Client: The target is an IrrE N-terminal-like domain-containing protein from Ligilactobacillus.

Target sequence: MDSRIKALLSEQQITLKYDELDCGGLYVDKLNWIIVDNRLNEHEQEKVILHELGHAAKQKGLSNLYNATPALHTKMEAEANQFMIREELENYRSEYDESELSPVKFLESFGLPLAFEPYVSKMLSELL

Starting minibinder: MSEEAKKAAKEIKKAKLALSILDYIMEQAEEEGGEEAEEKLELAEEQRKKTMKKLDEKTNEFIEVIKKEEEEENNN

The two are predicted to dock like this:
């Protein structure tokens, strides 16, 4: 594992757990755990750990570690959102083909108001 | 982890994704400005509060399942 990743985990006092996890990775704030899917190769696991460290930084309200520059903070949030939304889209494909994916169906899957359709349409066009 | 724990983990992840979607919507509405965008922003803030509550509920559910499984392991 990359020594920079080990240092970040140590600084945040995060416990790293490996188990079967279909969503790839998860940060649990109340436990301060990152759980990583043990079926991923080492490279993919490191990408997941870095992603979940971004969540940990966000939930801790980091002024000291990841808020050193506003640009870095914003970039990490954007990358996390894109990765997480792409993962949800992959879980969704088993129920329909891509030609049926629509902003309305996306909103319904999350239980969100249809009034958001124009925003989600733009978001999906940027991800796809 | 048990299937019960894995299910709760999926619910946590889905709630976090919903929050990310709402954050995007709120950012776009703030940039747009105006009366219609302000109405969308208020709606998004309301939905965010509901989703945060759901995230907390699912996180507690996950922790409770994990804690129960660890107790069973230690007793056996």
């Amino acid at each position: 594992m990359d020594s920079r990743i080990k240092a970040l985990l140590s600084e945040q006092q995060i416990t790293l757990k490996y188990d079967e996890l279909d969503c790839g990775g998860l940060y649990v704030d109340k436990l301060n755990w990152i759980i990583v899917d043990n079926r991923l190769n080492e490279h993919e696991q490191e990408k997941v750990i870095l992603h979940e460290l971004g969540h940990a930084a966000k939930q801790k309200g980091l002024s000291n570690l990841y808020n050193a520059t506003p640009a870095l903070h914003t970039k990490m949030e954007a990358e996390a959102n894109q990765f997480m939304i792409r993962e949800e889209l992959e879980n969704y494909r088993s129920e329909y083909d891509e030609s049926e994916l629509s902003p309305v169906k996306f909103l319904e899957s999350f239980g969100l108001p249809l009034a958001f359709e124009p925003y989600v349409s733009k978001m999906l066009s940027e991800l796809l | 982890m048990s299937e019960e724990a894995k299910k709760a983990a999926k619910e946590i992840k889905k709630a976090k994704l919903a929050l990310s979607i709402l954050d995007y919507i709120m950012e776009q509405a703030e940039e747009e400005g105006g009366e219609e965008a302000e109405e969308k922003l208020e709606l998004a803030e309301e939905q965010r509060k509901k989703t945060m509550k759901k995230l907390d509920e699912k996180t507690n559910e996950f922790i409770e399942v994990i804690k129960k499984e660890e107790e069973e392991e230690n007793n056996n």

Consultant: Every structure and effect on binding discussed here is a computed prediction, not a measurement.

Client: True or false: changing the binder's glutamine 47 to aspartate would outperform the starting design.

Consultant: False, it is predicted to underperform, so the start remains our template, the design to beat. Both side chains lie against the target's Pro113 from the second helix. Contacts explain little here, though a charge may be unwelcome beside that nonpolar residue.

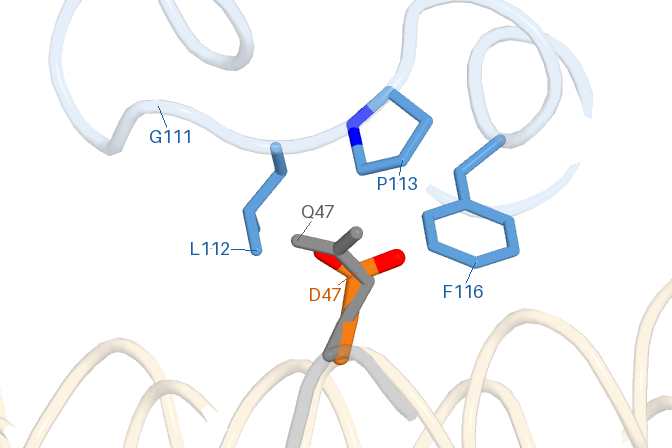
Glutamine 47 to aspartate near target Pro113 and Phe116, with the old side chain gray, the new one orange and target residues blue. In every panel, a dashed line is a polar contact in that particular model; a bond that most other predictions lack is treated as absent in the text.

Client: Do isoleucine 21 to asparagine, isoleucine 25 to methionine and lysine 40 to methionine together do anything to binding?

Consultant: Yes, they weaken predicted binding. The binder's Ile21 nestles against target Phe106, Phe110 and Met123, and polar asparagine leaves that oily cluster. Both methionines touch target Phe116. Lost hydrophobic contact at 21 is a plausible cause, but this step cannot separate the substitutions.

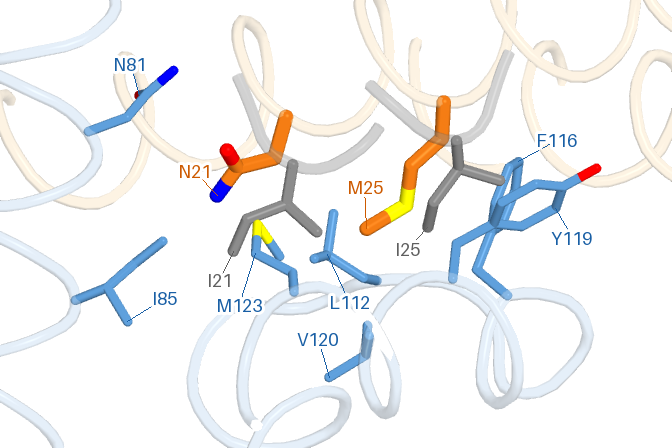
Isoleucine 21 to asparagine and isoleucine 25 to methionine, with target Leu112, Phe116 and Met123.

Client: Is leucine 17 to phenylalanine likely to be harmful?

Consultant: No, it is predicted to be beneficial, and it becomes the template. On the binder's first helix, leucine touches target Ile85, Glu88 and Phe110. Phenylalanine keeps these and reaches Leu89 and Phe106, so the larger ring probably fills a mostly hydrophobic pocket more completely.

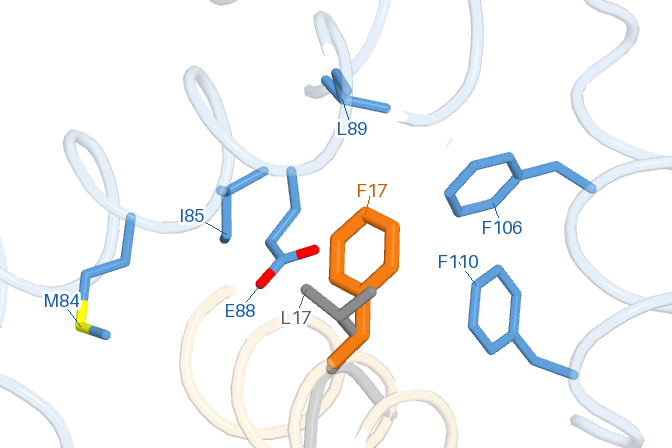
Leucine 17 to phenylalanine among target Ile85, Leu89, Phe106 and Phe110.

Client: State how lysine 40 to isoleucine, phenylalanine 62 to valine and isoleucine 63 to tyrosine alter the interaction.

Consultant: They leave the modelled interaction essentially unaltered, and the template stays. Ile40 adds contact with target Phe116. Val62 gives up most of the ring's hold on the target's strand residues Leu26, Val28 and Ile35, while Tyr63 trades target Val28 and Lys30 for Trp33. Gains and losses may cancel.

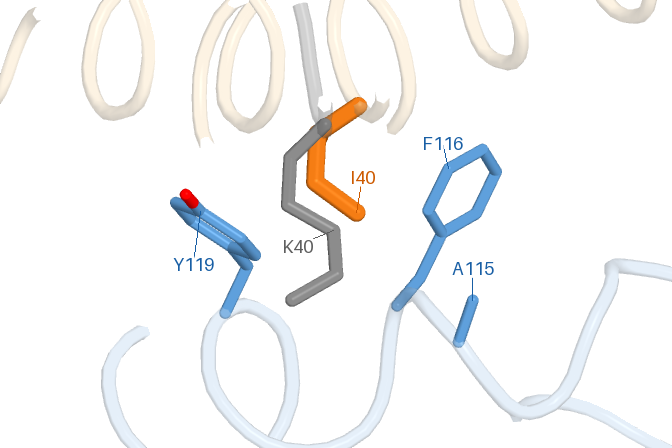
Lysine 40 to isoleucine beside target Ala115, Phe116 and Tyr119.

Client: If lysine 40 to phenylalanine went in, would the complex be more or less stable?

Consultant: Less stable, by prediction. Lysine lies along target Ala115 and Tyr119, and the ring exchanges Ala115 for Phe116. The binder's Leu43 also loses target Pro113, and its Gln28 loses a hydrogen bond to target Lys122. The bulky ring may unsettle its neighbours.

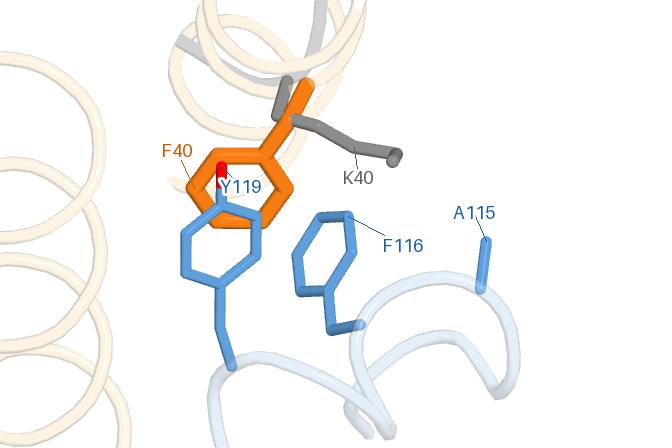
Lysine 40 to phenylalanine beside target Ala115, Phe116 and Tyr119.

Client: Characterise the binding outcome of lysine 6 to arginine, alanine 9 to histidine and aspartate 56 to glutamate.

Consultant: Predicted binding is about unchanged, so none is kept. The binder shifts its pose, and His9 meets target Leu21 and Cys23. However, position 6 loses its salt bridge to target Glu20, and position 56 swaps one with target Lys30 for a spot near the like-charged Asp29.

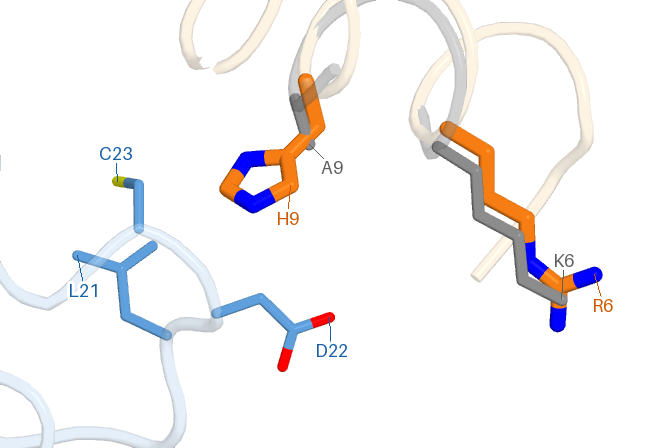
Alanine 9 to histidine and lysine 6 to arginine near target Leu21, Asp22 and Cys23, with the old binder laid onto the new pose.

Client: True or false: phenylalanine 17 to tyrosine would outperform the template.

Consultant: False, it is expected to underperform. Tyrosine hydrogen-bonds to target Glu87 but loses Ile85, Leu89 and Phe106. Its hydroxyl seems to draw the ring away from the hydrophobic pocket toward a polar partner.

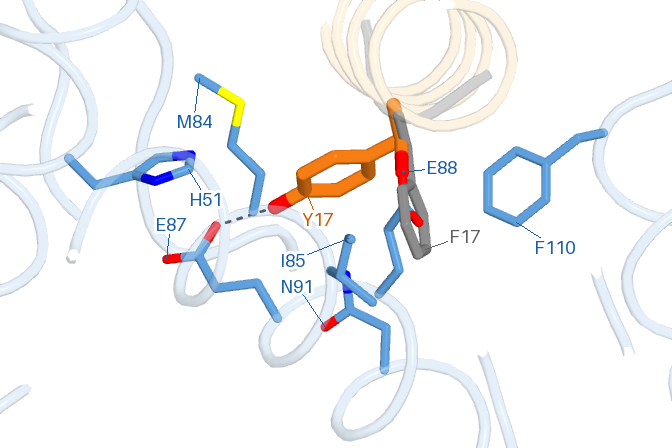
Phenylalanine 17 to tyrosine with target Met84, Glu87, Glu88 and Phe110.

Client: Does lysine 6 to arginine, on its own, do anything to binding?

Consultant: Not really, it is neutral in the prediction, and lysine stays. The salt bridge moves from target Glu20 to Asp22. Either positive side chain can apparently find a partner on this acidic loop.

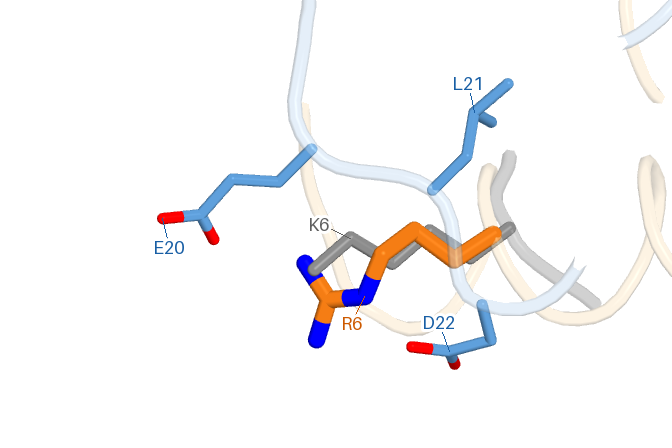
Lysine 6 to arginine beside target Glu20, Leu21 and Asp22.

Client: Is lysine 40 to aspartate likely to be harmful?

Consultant: No, it is predicted to be neutral, and it is not adopted. Aspartate loses target Ala115 and gains a hydrogen bond to Tyr119, while the binder's Glu32 loses its own bond to that tyrosine. This looks like an even trade, and suggests that position 40 needs no positive charge.

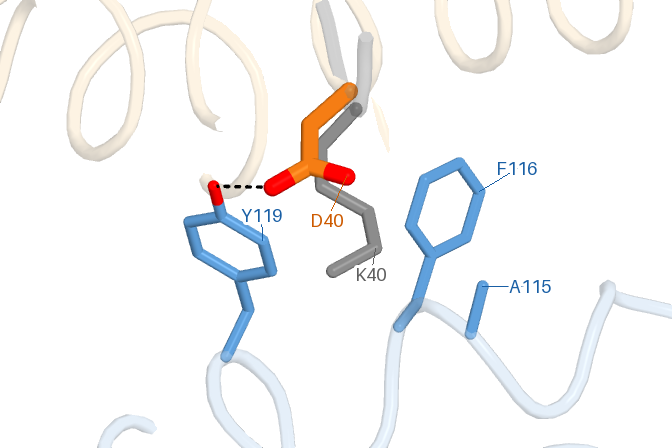
Lysine 40 to aspartate with target Ala115, Phe116 and Tyr119.

Client: State how lysine 16 to isoleucine, tyrosine 24 to leucine and glutamate 27 to alanine alter the interaction.

Consultant: The computed interaction is diminished. The binder's Lys16 and Tyr24 hydrogen-bond to the target backbone at Tyr27 and Met123, respectively. Their nonpolar replacements still touch the target but cannot make those bonds, and Ala27 hardly reaches target Ala78. Any of these losses could contribute.

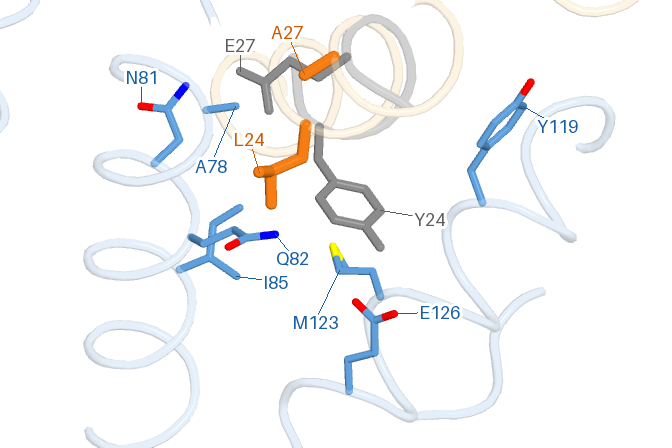
Tyrosine 24 to leucine and glutamate 27 to alanine, with target Ala78, Ile85 and Met123.

Client: With leucine 22 to isoleucine, would the complex be more or less stable?

Consultant: About equally stable in the model, so leucine remains. Isoleucine keeps target Leu112 but loses Phe116, suggesting that this particular contact is dispensable.

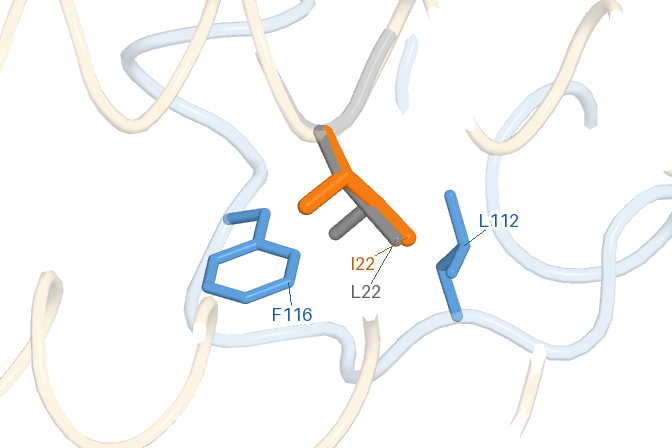
Leucine 22 to isoleucine next to target Leu112 and Phe116.

Client: Characterise the binding outcome of phenylalanine 17 to asparagine.

Consultant: Predicted binding is severely impaired. Asparagine hydrogen-bonds to target Glu88 and still touches Phe110, but abandons Ile85, Leu89 and Phe106. As with tyrosine, a new hydrogen bond seems poor compensation for hydrophobic contact here.

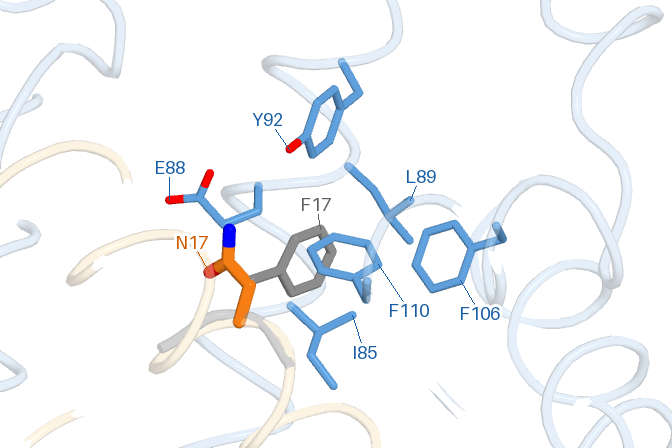
Phenylalanine 17 to asparagine among target Ile85, Glu88, Leu89, Phe106 and Phe110.

Client: True or false: serine 20 to arginine, alanine 44 to leucine and glutamine 47 to leucine would outperform the template.

Consultant: False, they are predicted to underperform by a wide margin. Arg20 forms a salt bridge with target Glu88 but gives up serine's hydrogen bonds to Asn81. Leu44 touches target Phe116, as alanine does, and Leu47 trades target Pro113 and Phe116 for Leu112. Crowding is possible, but no single culprit is identifiable.

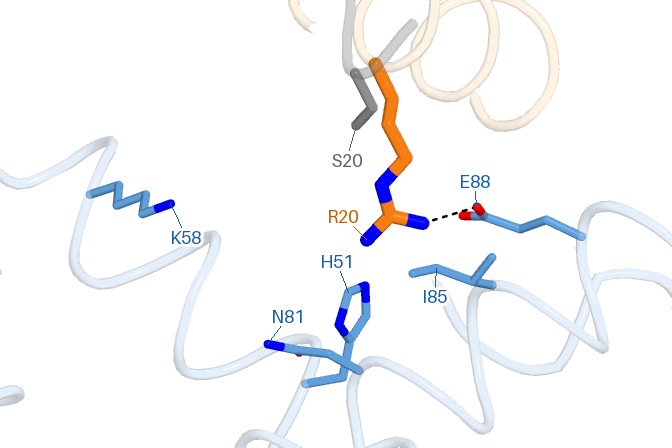
Serine 20 to arginine with target Asn81, Ile85 and Glu88.

Client: Do isoleucine 12 to tryptophan, lysine 16 to glutamine and serine 20 to valine do anything to binding?

Consultant: Yes, they are expected to weaken it. Trp12 spreads from target Leu26 onto Tyr27 and Val28, and Val20 gains target Met84. But Gln16 lacks the bond to the target's Tyr27 backbone, and Val20 lacks those to Asn81. The added surface may not offset these losses.

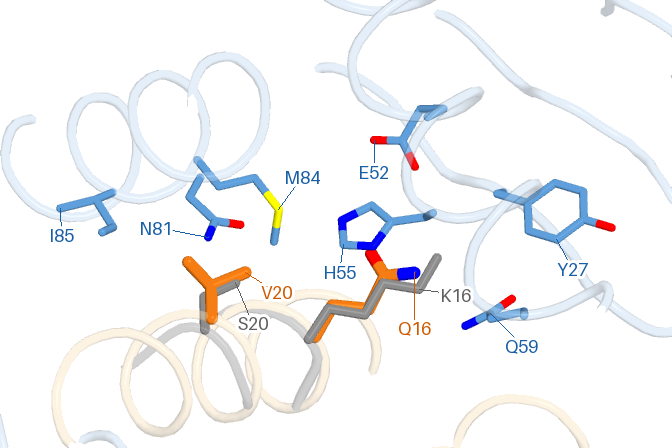
Serine 20 to valine and lysine 16 to glutamine, with target Tyr27, His55, Asn81 and Met84.

Client: Are lysine 16 to glycine, isoleucine 21 to leucine and lysine 40 to glutamate likely to be harmful?

Consultant: Yes, very harmful according to the prediction. Leu21 keeps isoleucine's partners and adds target Leu112, while Glu40 bonds to target Tyr119 much as the neutral aspartate does. Suspicion therefore falls on Gly16, though it is not tried alone. It loses the bond to target Tyr27 and most contact with His55, and glycine tends to destabilise helices.

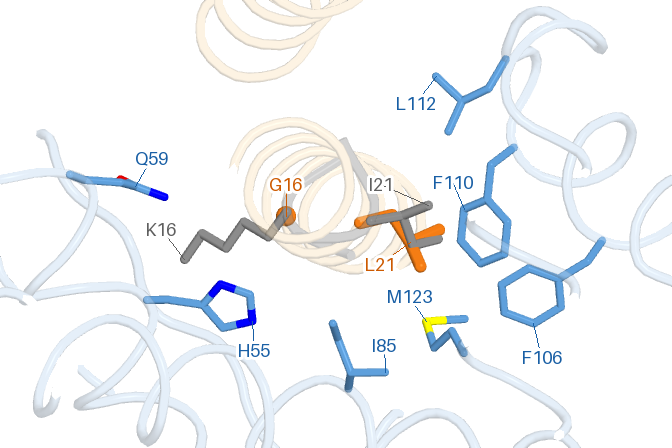
Isoleucine 21 to leucine and lysine 16 to glycine, with target His55, Phe106, Phe110 and Leu112.

Client: State how phenylalanine 62 to aspartate alters the interaction.

Consultant: The predicted interaction is diminished. The ring covers target Leu26, Val28 and Ile35, whereas aspartate finds no lasting partner. Since valine is tolerated here alongside other substitutions, the trouble may be a charge facing this greasy patch as much as the missing ring.

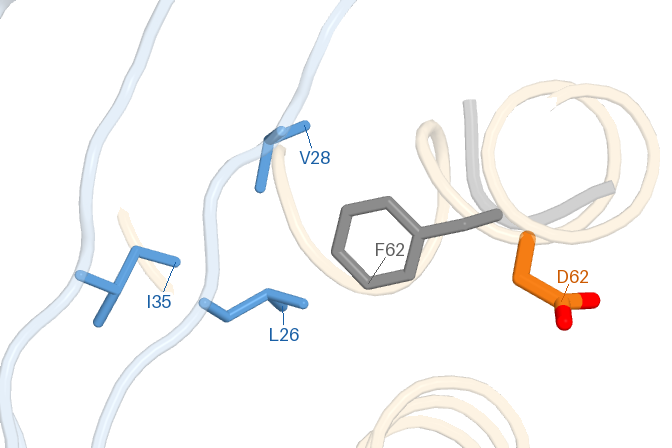
Phenylalanine 62 to aspartate facing target Leu26, Val28 and Ile35.

Client: If tyrosine 24 to valine, isoleucine 25 to methionine and glutamate 32 to alanine went in, would the complex be more or less stable?

Consultant: Much less stable, as modelled. Val24 touches target Asn81 but loses Ile85 and Met123, backbone hydrogen bond included. Ala32 cannot bond to target Tyr119, while Met25 keeps isoleucine's partners. Removing the tyrosine is a plausible main cost, although it is not isolated.

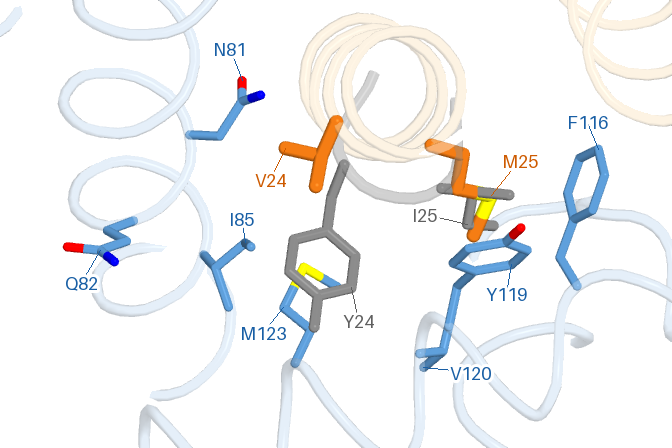
Tyrosine 24 to valine and isoleucine 25 to methionine, with target Asn81, Ile85, Tyr119 and Met123.

Client: Characterise the binding outcome of phenylalanine 17 to alanine.

Consultant: Impaired binding is predicted. Alanine retains target Glu88 and Phe110 but cannot reach Ile85, Leu89 or Phe106. Its penalty is milder than asparagine's, perhaps because underfilling the pocket costs less than putting a polar group there.

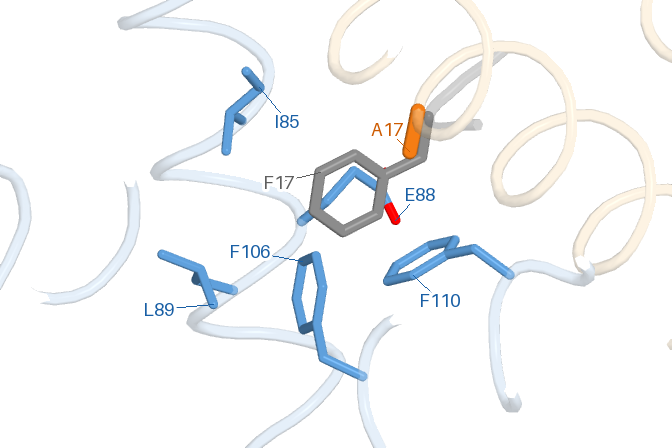
Phenylalanine 17 to alanine among target Ile85, Glu88, Leu89, Phe106 and Phe110.

Client: True or false: serine 20 to leucine, isoleucine 21 to valine and glutamine 47 to phenylalanine would outperform the template.

Consultant: True, they are predicted to outperform it, and all are carried forward. Leu20 loses serine's side-chain hydrogen bond to target Asn81 but keeps the backbone one, and adds Lys58 and Met84 to its contact with Ile85. Val21 holds target Phe106 and Met123 while releasing Phe110, and Phe47 rests on target Leu112 and Pro113. The binder's Phe17 trades target Ile85 for Tyr92. Better hydrophobic fit probably helps, but the credit belongs to the set.

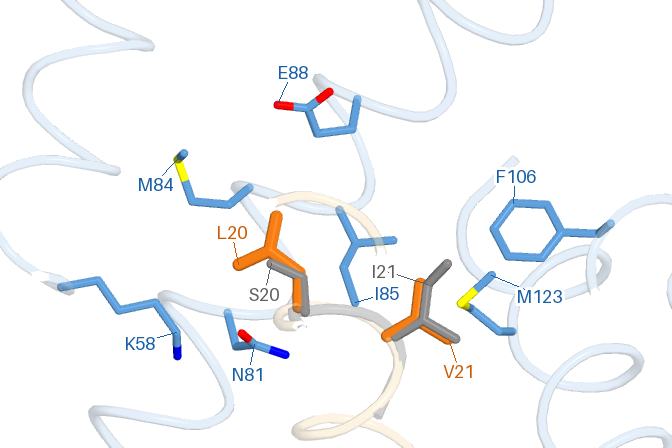
Serine 20 to leucine and isoleucine 21 to valine, with target Lys58, Asn81, Met84, Phe106 and Met123.

Client: Which design is best overall?

Consultant: This last template, which carries Phe17, Leu20, Val21 and Phe47. It is predicted to bind far better than the start, with a confidently modelled interface.

Final sequence: MSEEAKKAAKEIKKAKFALLVLDYIMEQAEEEGGEEAEEKLELAEEFRKKTMKKLDEKTNEFIEVIKKEEEEENNN

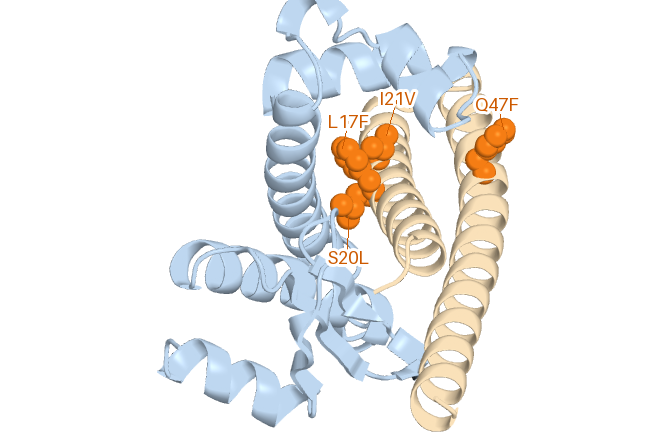
The final complex, with the target pale blue, the binder pale orange and side chains that differ from the start as orange spheres.

Client: What does this target want from a binder?

Consultant: Most clearly, the predictions favor phenylalanine at binder position 17, in the pocket around target Leu89, Phe106 and Phe110. Smaller or more polar residues do worse. They also favor hydrophobic side chains at 20, 21 and 47, specifically leucine, valine and phenylalanine together, and a nonpolar residue at 62 against the target's strands. The binder's Lys16 and Tyr24, which hydrogen-bond to the target backbone, look worth keeping, although that evidence comes only from combined substitutions.

Binder positions 6, 22 and 40 tolerate some change. The predictions argue against phenylalanine at 40, aspartate at 47 or 62, and giving up hydrophobic contact at 17 for a hydrogen bond.